Side-chain swaps in a minibinder against an MPN domain-containing protein

The target, an MPN domain-containing protein from Ditrysia, had the sequence: MSEVSIETGAYAKIILHAAKYPHCAVNGVLLADAGKTKEGGRNQSLDIVDAIPLFHHSHYVSPMAEVALTQIETIAQSENCVIAGYYAACENFRDNIVERCPGLKIAEKIVEYFPSAVFIVVDNKKMVQHLDSPAIKVHKYSDGKWRPRESLIVFQSPYVLETVSHLLQKGVERDLVDFDNYLDDQSQDWTNQGIEKLVASINASTLDDDDEKEIR

The starting binder, of 90 residues, had the sequence: SEAERAKEELKRQLVRLIKKAMKKFGLGNNKRLKYVLALEAILEIHLAPASKLGEVREKMYRIIAEKFAEAGVKVSEEKLRELYNEVAAE

Modelled complex:
């Protein structure tokens, strides 16, 4: 059984993006840690360390999508990451099925460069009912199709669901920036380093001093 | 900036208050409660303008008291204010 590990900041950005535009479909790109990515045989693992929000308007392959992917490749190289997947959410009232997700050609392009790519679809039903389980479904590409995968989603923190639920309760999704926003105002940071710093501050502030001594 | 420094200082002080209050009232082993209270403090500070950080602090006394009561421990906002003043004097 293969695992998909997802960091809190990456999961947060996916969920906040869908929540910011509940009447739109949204999509984005997933980055994995290049050093922790393992491929081969039956034991494949993937560590998703970031999500880069792209569009809430037109989602098909376009010159702007190519510009975004080129910029993301530069970002990934600078952080020792690779483009390793795609995520999408449909409008809230629709069932989220891969075949109905916008921008599948972007996902197909990603799998050409990274065959172990994952496609994450947001589960709108779980978002409406508050998070008591991951609000996402993972798919892998096989035989020309994105197939649902019986895989264990691994969070690197036991508090990811509670953290993201609190972010939603406080309206933090209003601060999320996607590439569409960036095209309208280039002063906005579509890599969302503000959200990353907020999540990092939460994690750092909860460390027990005694636990830190024992680790050392 | 001075606004960012004020927010970082309050963040540090509120996290210390939470840890101190939890230890004093027998909740020191409740890691989930500590996480939730720290999360609340950090988010309230993040979302507030620097001119309203006093209001954030007062709100946190109420939130801490409410979460302690849910865990079976009764503490007043006045007692939490006293503990905060001790933390801020350090």
């Amino acid at each position: 059984m293969s695992e998909v590990s997802i960091e809190t900041g990456a999961y947060a950005k996916i969920i906040l993006h869908a929540a910011k535009y509940p009447h739109c479909a949204v999509n984005g790109v997933l980055l994995a840690d290049a050093g922790k990515t393992k491929e081969g045989g039956r034991n494949q693992s993937l560590d998703i360390v970031d999500a880069i929000p792209l569009f809430h308007h037109s989602h098909y392959v376009s010159p702007m999508a190519e510009v975004a992917l080129t910029q993301i490749e530069t970002i990934a190289q600078s952080e020792n990451c690779v483009i390793a997947g795609y995520y999408a959410a449909c409008e809230n009232f629709r069932d989220n099925i891969v075949e109905r997700c916008p921008g599948l050609k972007i996902a197909e392009k990603i799998v050409e460069y990274f065959p172990s790519a994952v496609f994450i679809v947001v589960d709108n039903k779980k978002m409406v009912q508050h998070l008591d389980s991951p609000a996402i479904k993972v798919h892998k590409y096989s035989d020309g199709k994105w197939r649902p995968r019986e895989s264990l989603i691994v969070f690197q923190s036991p508090y990811v669901l509670e953290t993201v639920s609190h972010l939603l309760q406080k309206g933090v999704e209003r601060d999320l920036v996607d590439f569409d926003n960036y095209l309208d105002d280039q002063s906005q940071d579509w890599t969302n380093q503000g959200i990353e710093k907020l999540v990092a501050s939460i994690n750092a502030s909860t460390l027990d001093d005694d636990d830190e001594k024992e680790i050392r | 900036s001075e606004a960012e420094r004020a927010k970082e200082e309050l963040k540090r002080q509120l996290v210390r208050l939470i840890k101190k209050a939890m230890k004093k009232f027998g909740l020191g082993n409740n890691k989930r409660l500590k996480y939730v209270l720290a999360l609340e403090a950090i988010l309230e500070i993040h979302l507030a303008p620097a001119s309203k950080l006093g209001e954030v602090r007062e709100k946190m006394y109420r939130i801490i008291a409410e979460k302690f009561a849910e865990a079976g421990v009764k503490v007043s906002e006045e007692k939490l204010r006293e503990l905060y003043n001790e933390v801020a004097a350090e």

The target site was mostly helical. One stretch ran from Y159 through E162, T163, H166, L167 and K170 to D175, and another from L198 through S201, I202, S205 and T206 to the acidic D208, D209 and D211. The binder met it chiefly with its second helix. All structures and binding effects described here were computed rather than measured. Each variant was compared with the reference, the best design up to that point.

Per the model, binding after V36→P + A38→S moved sharply downward. Binder V36 had only grazed target E162 and H166, and binder A38 target T206. The variant could not be placed reliably, but proline lacks the backbone NH that a helix needs and may have distorted the second helix.

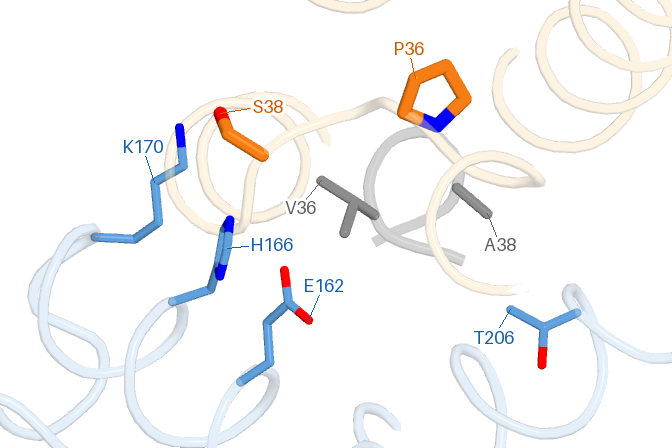
V36→P + A38→S laid onto the earlier pose near E162, H166, K170 and T206, with old side chains gray, new ones orange and target residues blue. Only one of the repeated predictions is pictured each time, with dashes for its possible hydrogen bonds; only those that persist from model to model count as bonds in the text.

Given V36→N + L43→Q, the binder was predicted to bind far worse. No dependable pose emerged. Binder L43 had lain against target H166, L167, K170 and L198, a largely nonpolar surface that may have been a poor home for an amide.

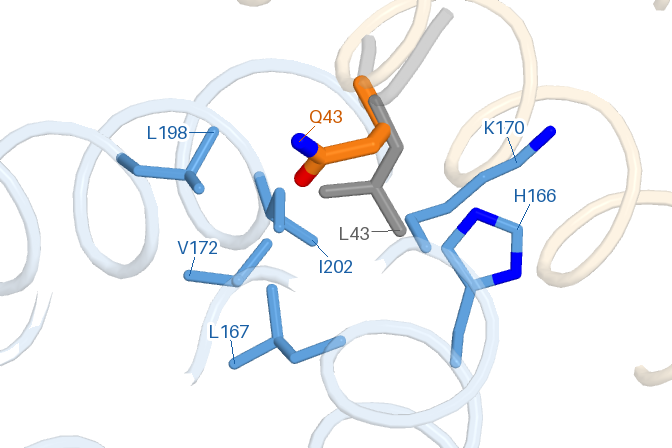
L43→Q beside target H166, L167, K170 and L198.

With R32→H + I42→L + E44→V, engagement was expected to be severely impaired, and the pose was again uncertain. The swaps removed the charges behind the salt bridges from binder R32 to target E162 and binder E44 to target K170. That was a plausible cost, though inseparable from reshaping binder residue 42 against target I202.

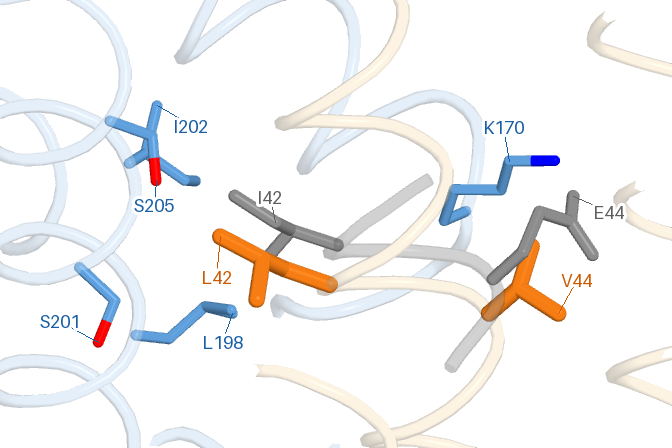
I42→L + E44→V near target K170, S201 and I202.

Modelled binding after Y35→H + L43→I moved upward. Binder H35 kept the tyrosine's hydrogen bond to target T163 and its packing on Y159, while I43 remained against target H166, L167 and K170. Binder H46 gained a hydrogen bond to target D175, although other contacts lapsed. Both swaps conserved side-chain character, and neither could be credited alone. This variant became the reference.

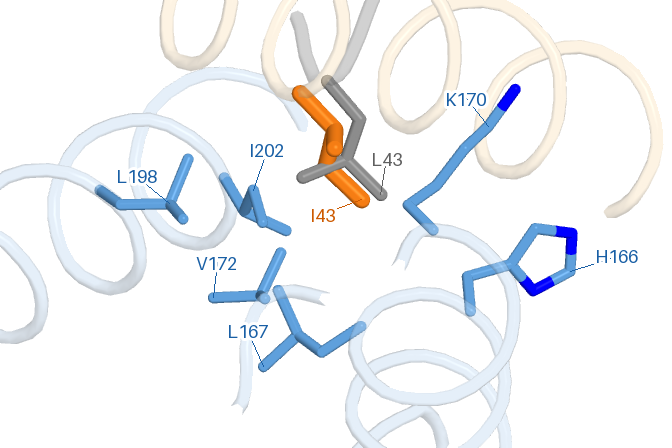
L43→I among target H166, L167, K170 and L198.

Given E40→A + L47→N, the binder was predicted to bind less well. Binder N47 found a hydrogen bond to the backbone of target K170, but A40 could not replace the glutamate's salt bridge to that lysine. Binder K19 also lost its bridge to target D209. The ionic losses seemed to outweigh the new bond.

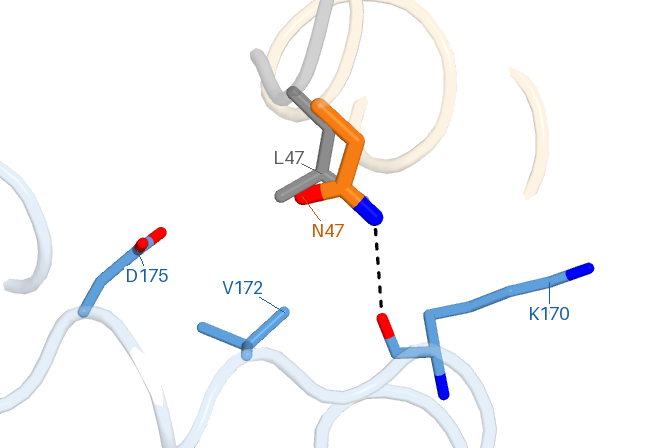
L47→N beside target K170, V172 and D175.

If the binder took on K19→R + I43→Y + E44→W, its engagement was expected to be greatly weakened. No trustworthy pose was obtained. Large rings may have crowded the surface around target H166, L167 and K170, and tryptophan could not maintain binder E44's salt bridge to K170.

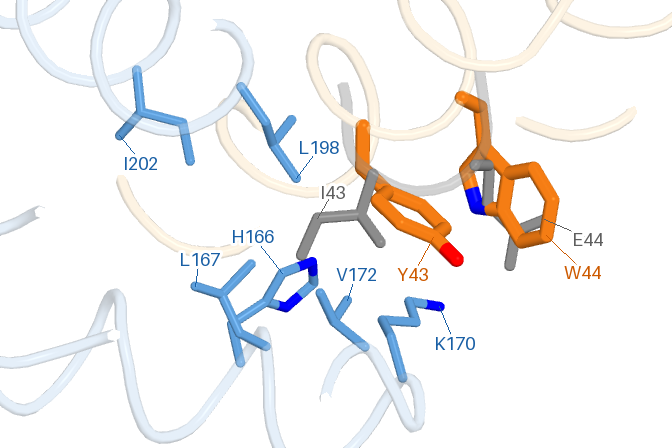
I43→Y + E44→W near target H166, L167 and K170.

Predicted binding after K11→L + E40→Y + L47→R fell steeply. Binder K11 and L47 had made only glancing contacts, whereas E40 had paired with target K170. Removing that acid was a possible cause, but without a credible pose the explanation stayed tentative.

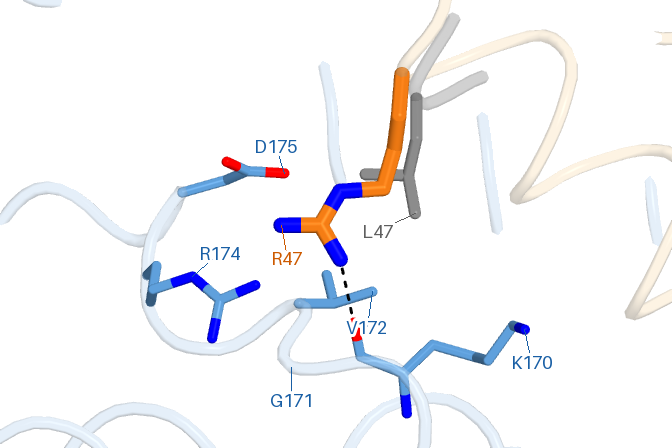
L47→R near target K170, V172 and D175.

Given L17→A + K19→R + L39→A, the binder was predicted to bind better. Binder residue 17 had no stable target contact in either form, and R19 traded the lysine's bridge to target D209 for light contact with S205 and D208. Binder A39 kept the leucine's packing on target I202 but not on T163 or H166, while E40 regained a hydrogen bond to H166. The smaller side chain may have let the helix seat more closely, though the contacts did not clearly explain the gain. All three swaps were carried forward.

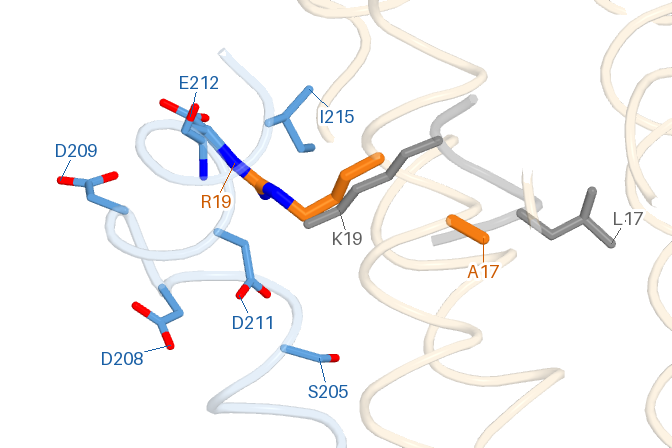
L17→A + K19→R with target S205, D208, D209 and D211.

With R19→E + I42→E, modelled engagement was impaired. Where isoleucine had simply packed on target S201 and I202, binder E42 added hydrogen bonds to S201 and S205. Binder E19, however, lost the arginine's light contacts. Extra negative charge near the target's acidic stretch may have outweighed the new bonds.

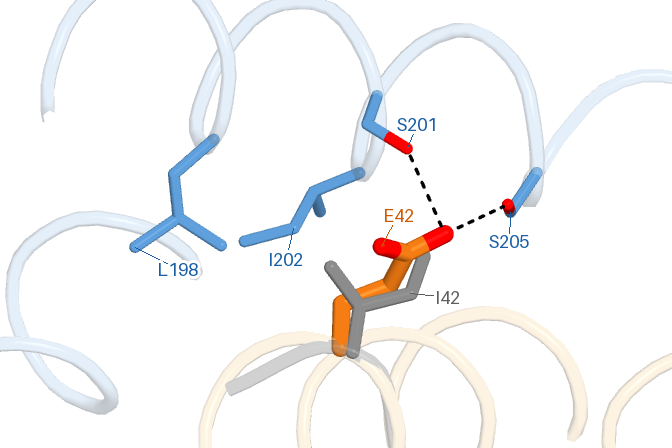
I42→E beside target S201, I202 and S205.

Per the model, binding after K23→R + G28→K + I42→N rose. Binder N42 hydrogen-bonded to target S201 and S205 and kept the packing on S201 and I202, as glutamate had, but without a charge. Binder R23 rested on target I215, where lysine had just brushed E212, and K28 made no lasting contact. A neutral amide appeared to suit the serines, although the added positive charge might also have helped. This became the new reference.

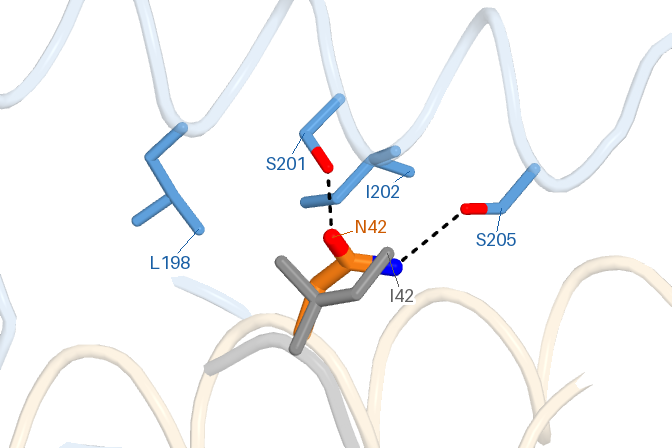
I42→N beside target S201, I202 and S205.

Given V15→M + E90→R, the binder was predicted to bind more tightly. Binder M15 packed on target S205 as valine had, and residue 90 stayed out of steady contact. Binder K34 gained hydrogen bonds to the backbone of target T206 and D208, while R19 lost one to that of S205. A small shift in seating or the more positive net charge could have been responsible. Both swaps were retained.

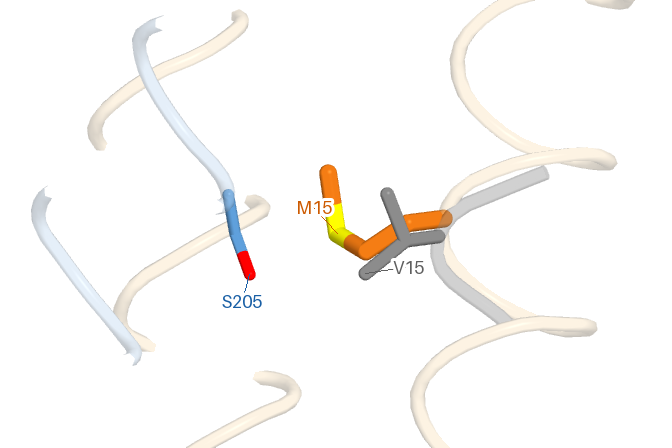
V15→M against target S205.

If the binder took on A38→N + E44→Q, its engagement was expected to suffer badly. Binder N38 added a hydrogen bond to the backbone of target S205, but binder M15 and N42 lost their packing and hydrogen bond, respectively, with that serine, suggesting crowding. Binder Q44 reduced the salt bridge with target K170 to a faint contact, and R19 lost its bridge to target D208.

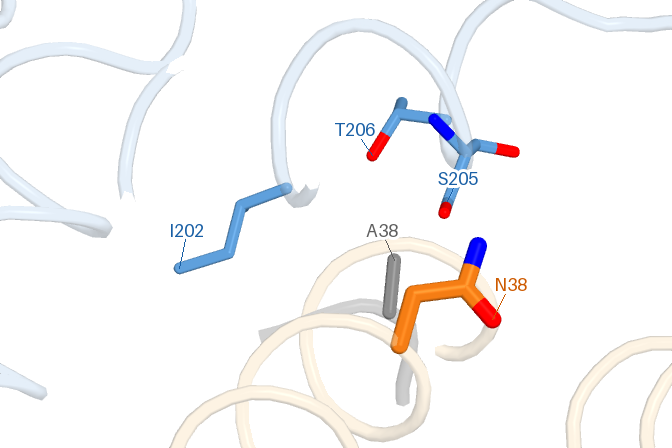
A38→N near target I202, S205 and T206.

Computed binding after R19→E + H35→F dropped sharply. Binder R19, by then bridged to target D208 and D211, gave way to an acid close to D209. Binder F35 packed more widely than histidine but could not keep its hydrogen bonds to target T163 and T206, and binder K34 lost its bonds to the target backbone. Repulsion and unsatisfied hydroxyls were both plausible causes.

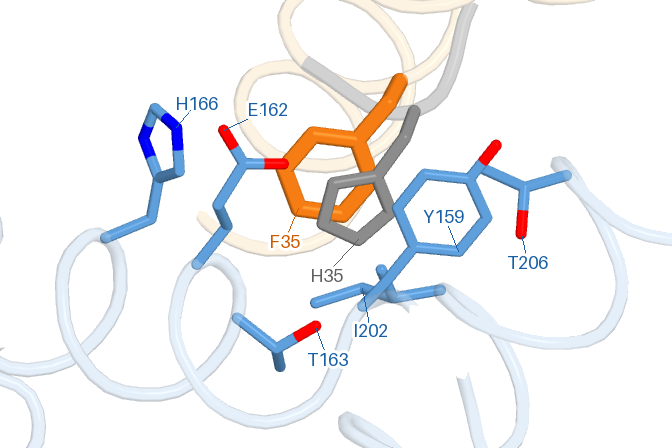
H35→F among target Y159, T163, H166 and T206.

Given R12→W + R23→S + N42→D, the binder was expected to bind much worse. Binder residue 12 had no steady contact before or after, but S23 lost the bridge that arginine had by then formed with target D211. Binder D42 bonded to target S201 and the backbone of I202, losing the bond to S205. Every swap made the binder more negative, which probably suited this acidic region poorly.

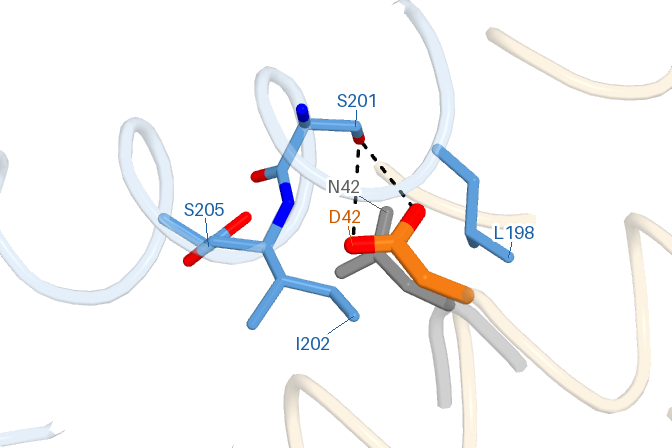
N42→D beside target S201, I202 and S205.

With R16→Q + V36→S + L47→R, predicted engagement was preserved at about the same level. Binder S36 turned a glancing contact with target H166 into a hydrogen bond, while Q16 lost a slight touch on target D211. Binder R47 reached the backbone of target K170 and G171, packed on V172 and bridged to D175, but binder H46 lost its own bond to D175. The gains and losses apparently cancelled, and the reference was unchanged.

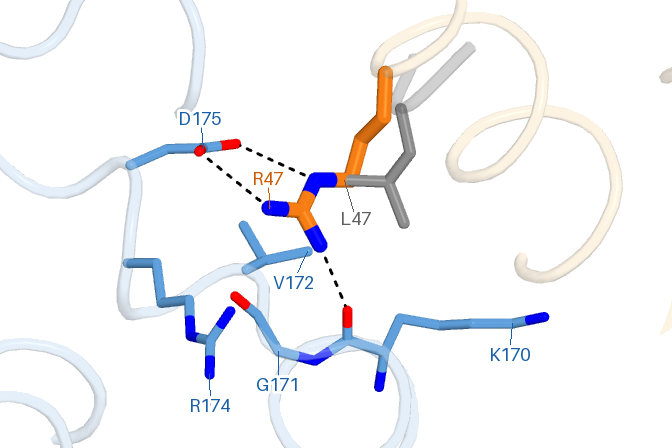
L47→R with target K170, G171, V172 and D175.

The best design overall carried V15→M + L17→A + K19→R + K23→R + G28→K + Y35→H + L39→A + I42→N + L43→I + E90→R. It had a confidently modelled interface and was predicted to bind far better than the starting binder.

Its sequence was: SEAERAKEELKRQLMRAIRKAMRKFGLKNNKRLKHVLAAEANIEIHLAPASKLGEVREKMYRIIAEKFAEAGVKVSEEKLRELYNEVAAR

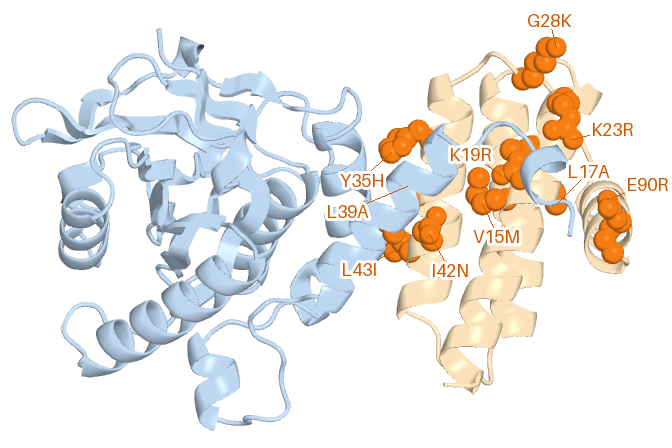
The final complex, with the target pale blue, the binder pale orange and side chains that differ from the start as orange spheres.

Because swaps were always combined, the preferences at single positions remained inferences. Along the binder's second helix, the predictions favored histidine at 35, hydrogen-bonded to target T163 and T206, and small residues at 38 and 39, against S205 and I202. They favored a neutral amide at 42 for target S201 and S205, and an aliphatic side chain at 43 for the surface around L167 and L198. Binder H46 bonded to target D175.

The predictions also favored complementary charge: acids at binder 40 and 44 for target K170, arginine at 32 for E162, and basic residues at 19, 23 and 34 for D208, D209 and D211. They disfavored variants that removed either acid facing K170, put acids at 19 or 42, enlarged 38, placed proline at 36, or gave 43 an amide or a bulky ring. Added contacts alone did not ensure better predicted binding, particularly when they came at the expense of existing salt bridges and hydrogen bonds.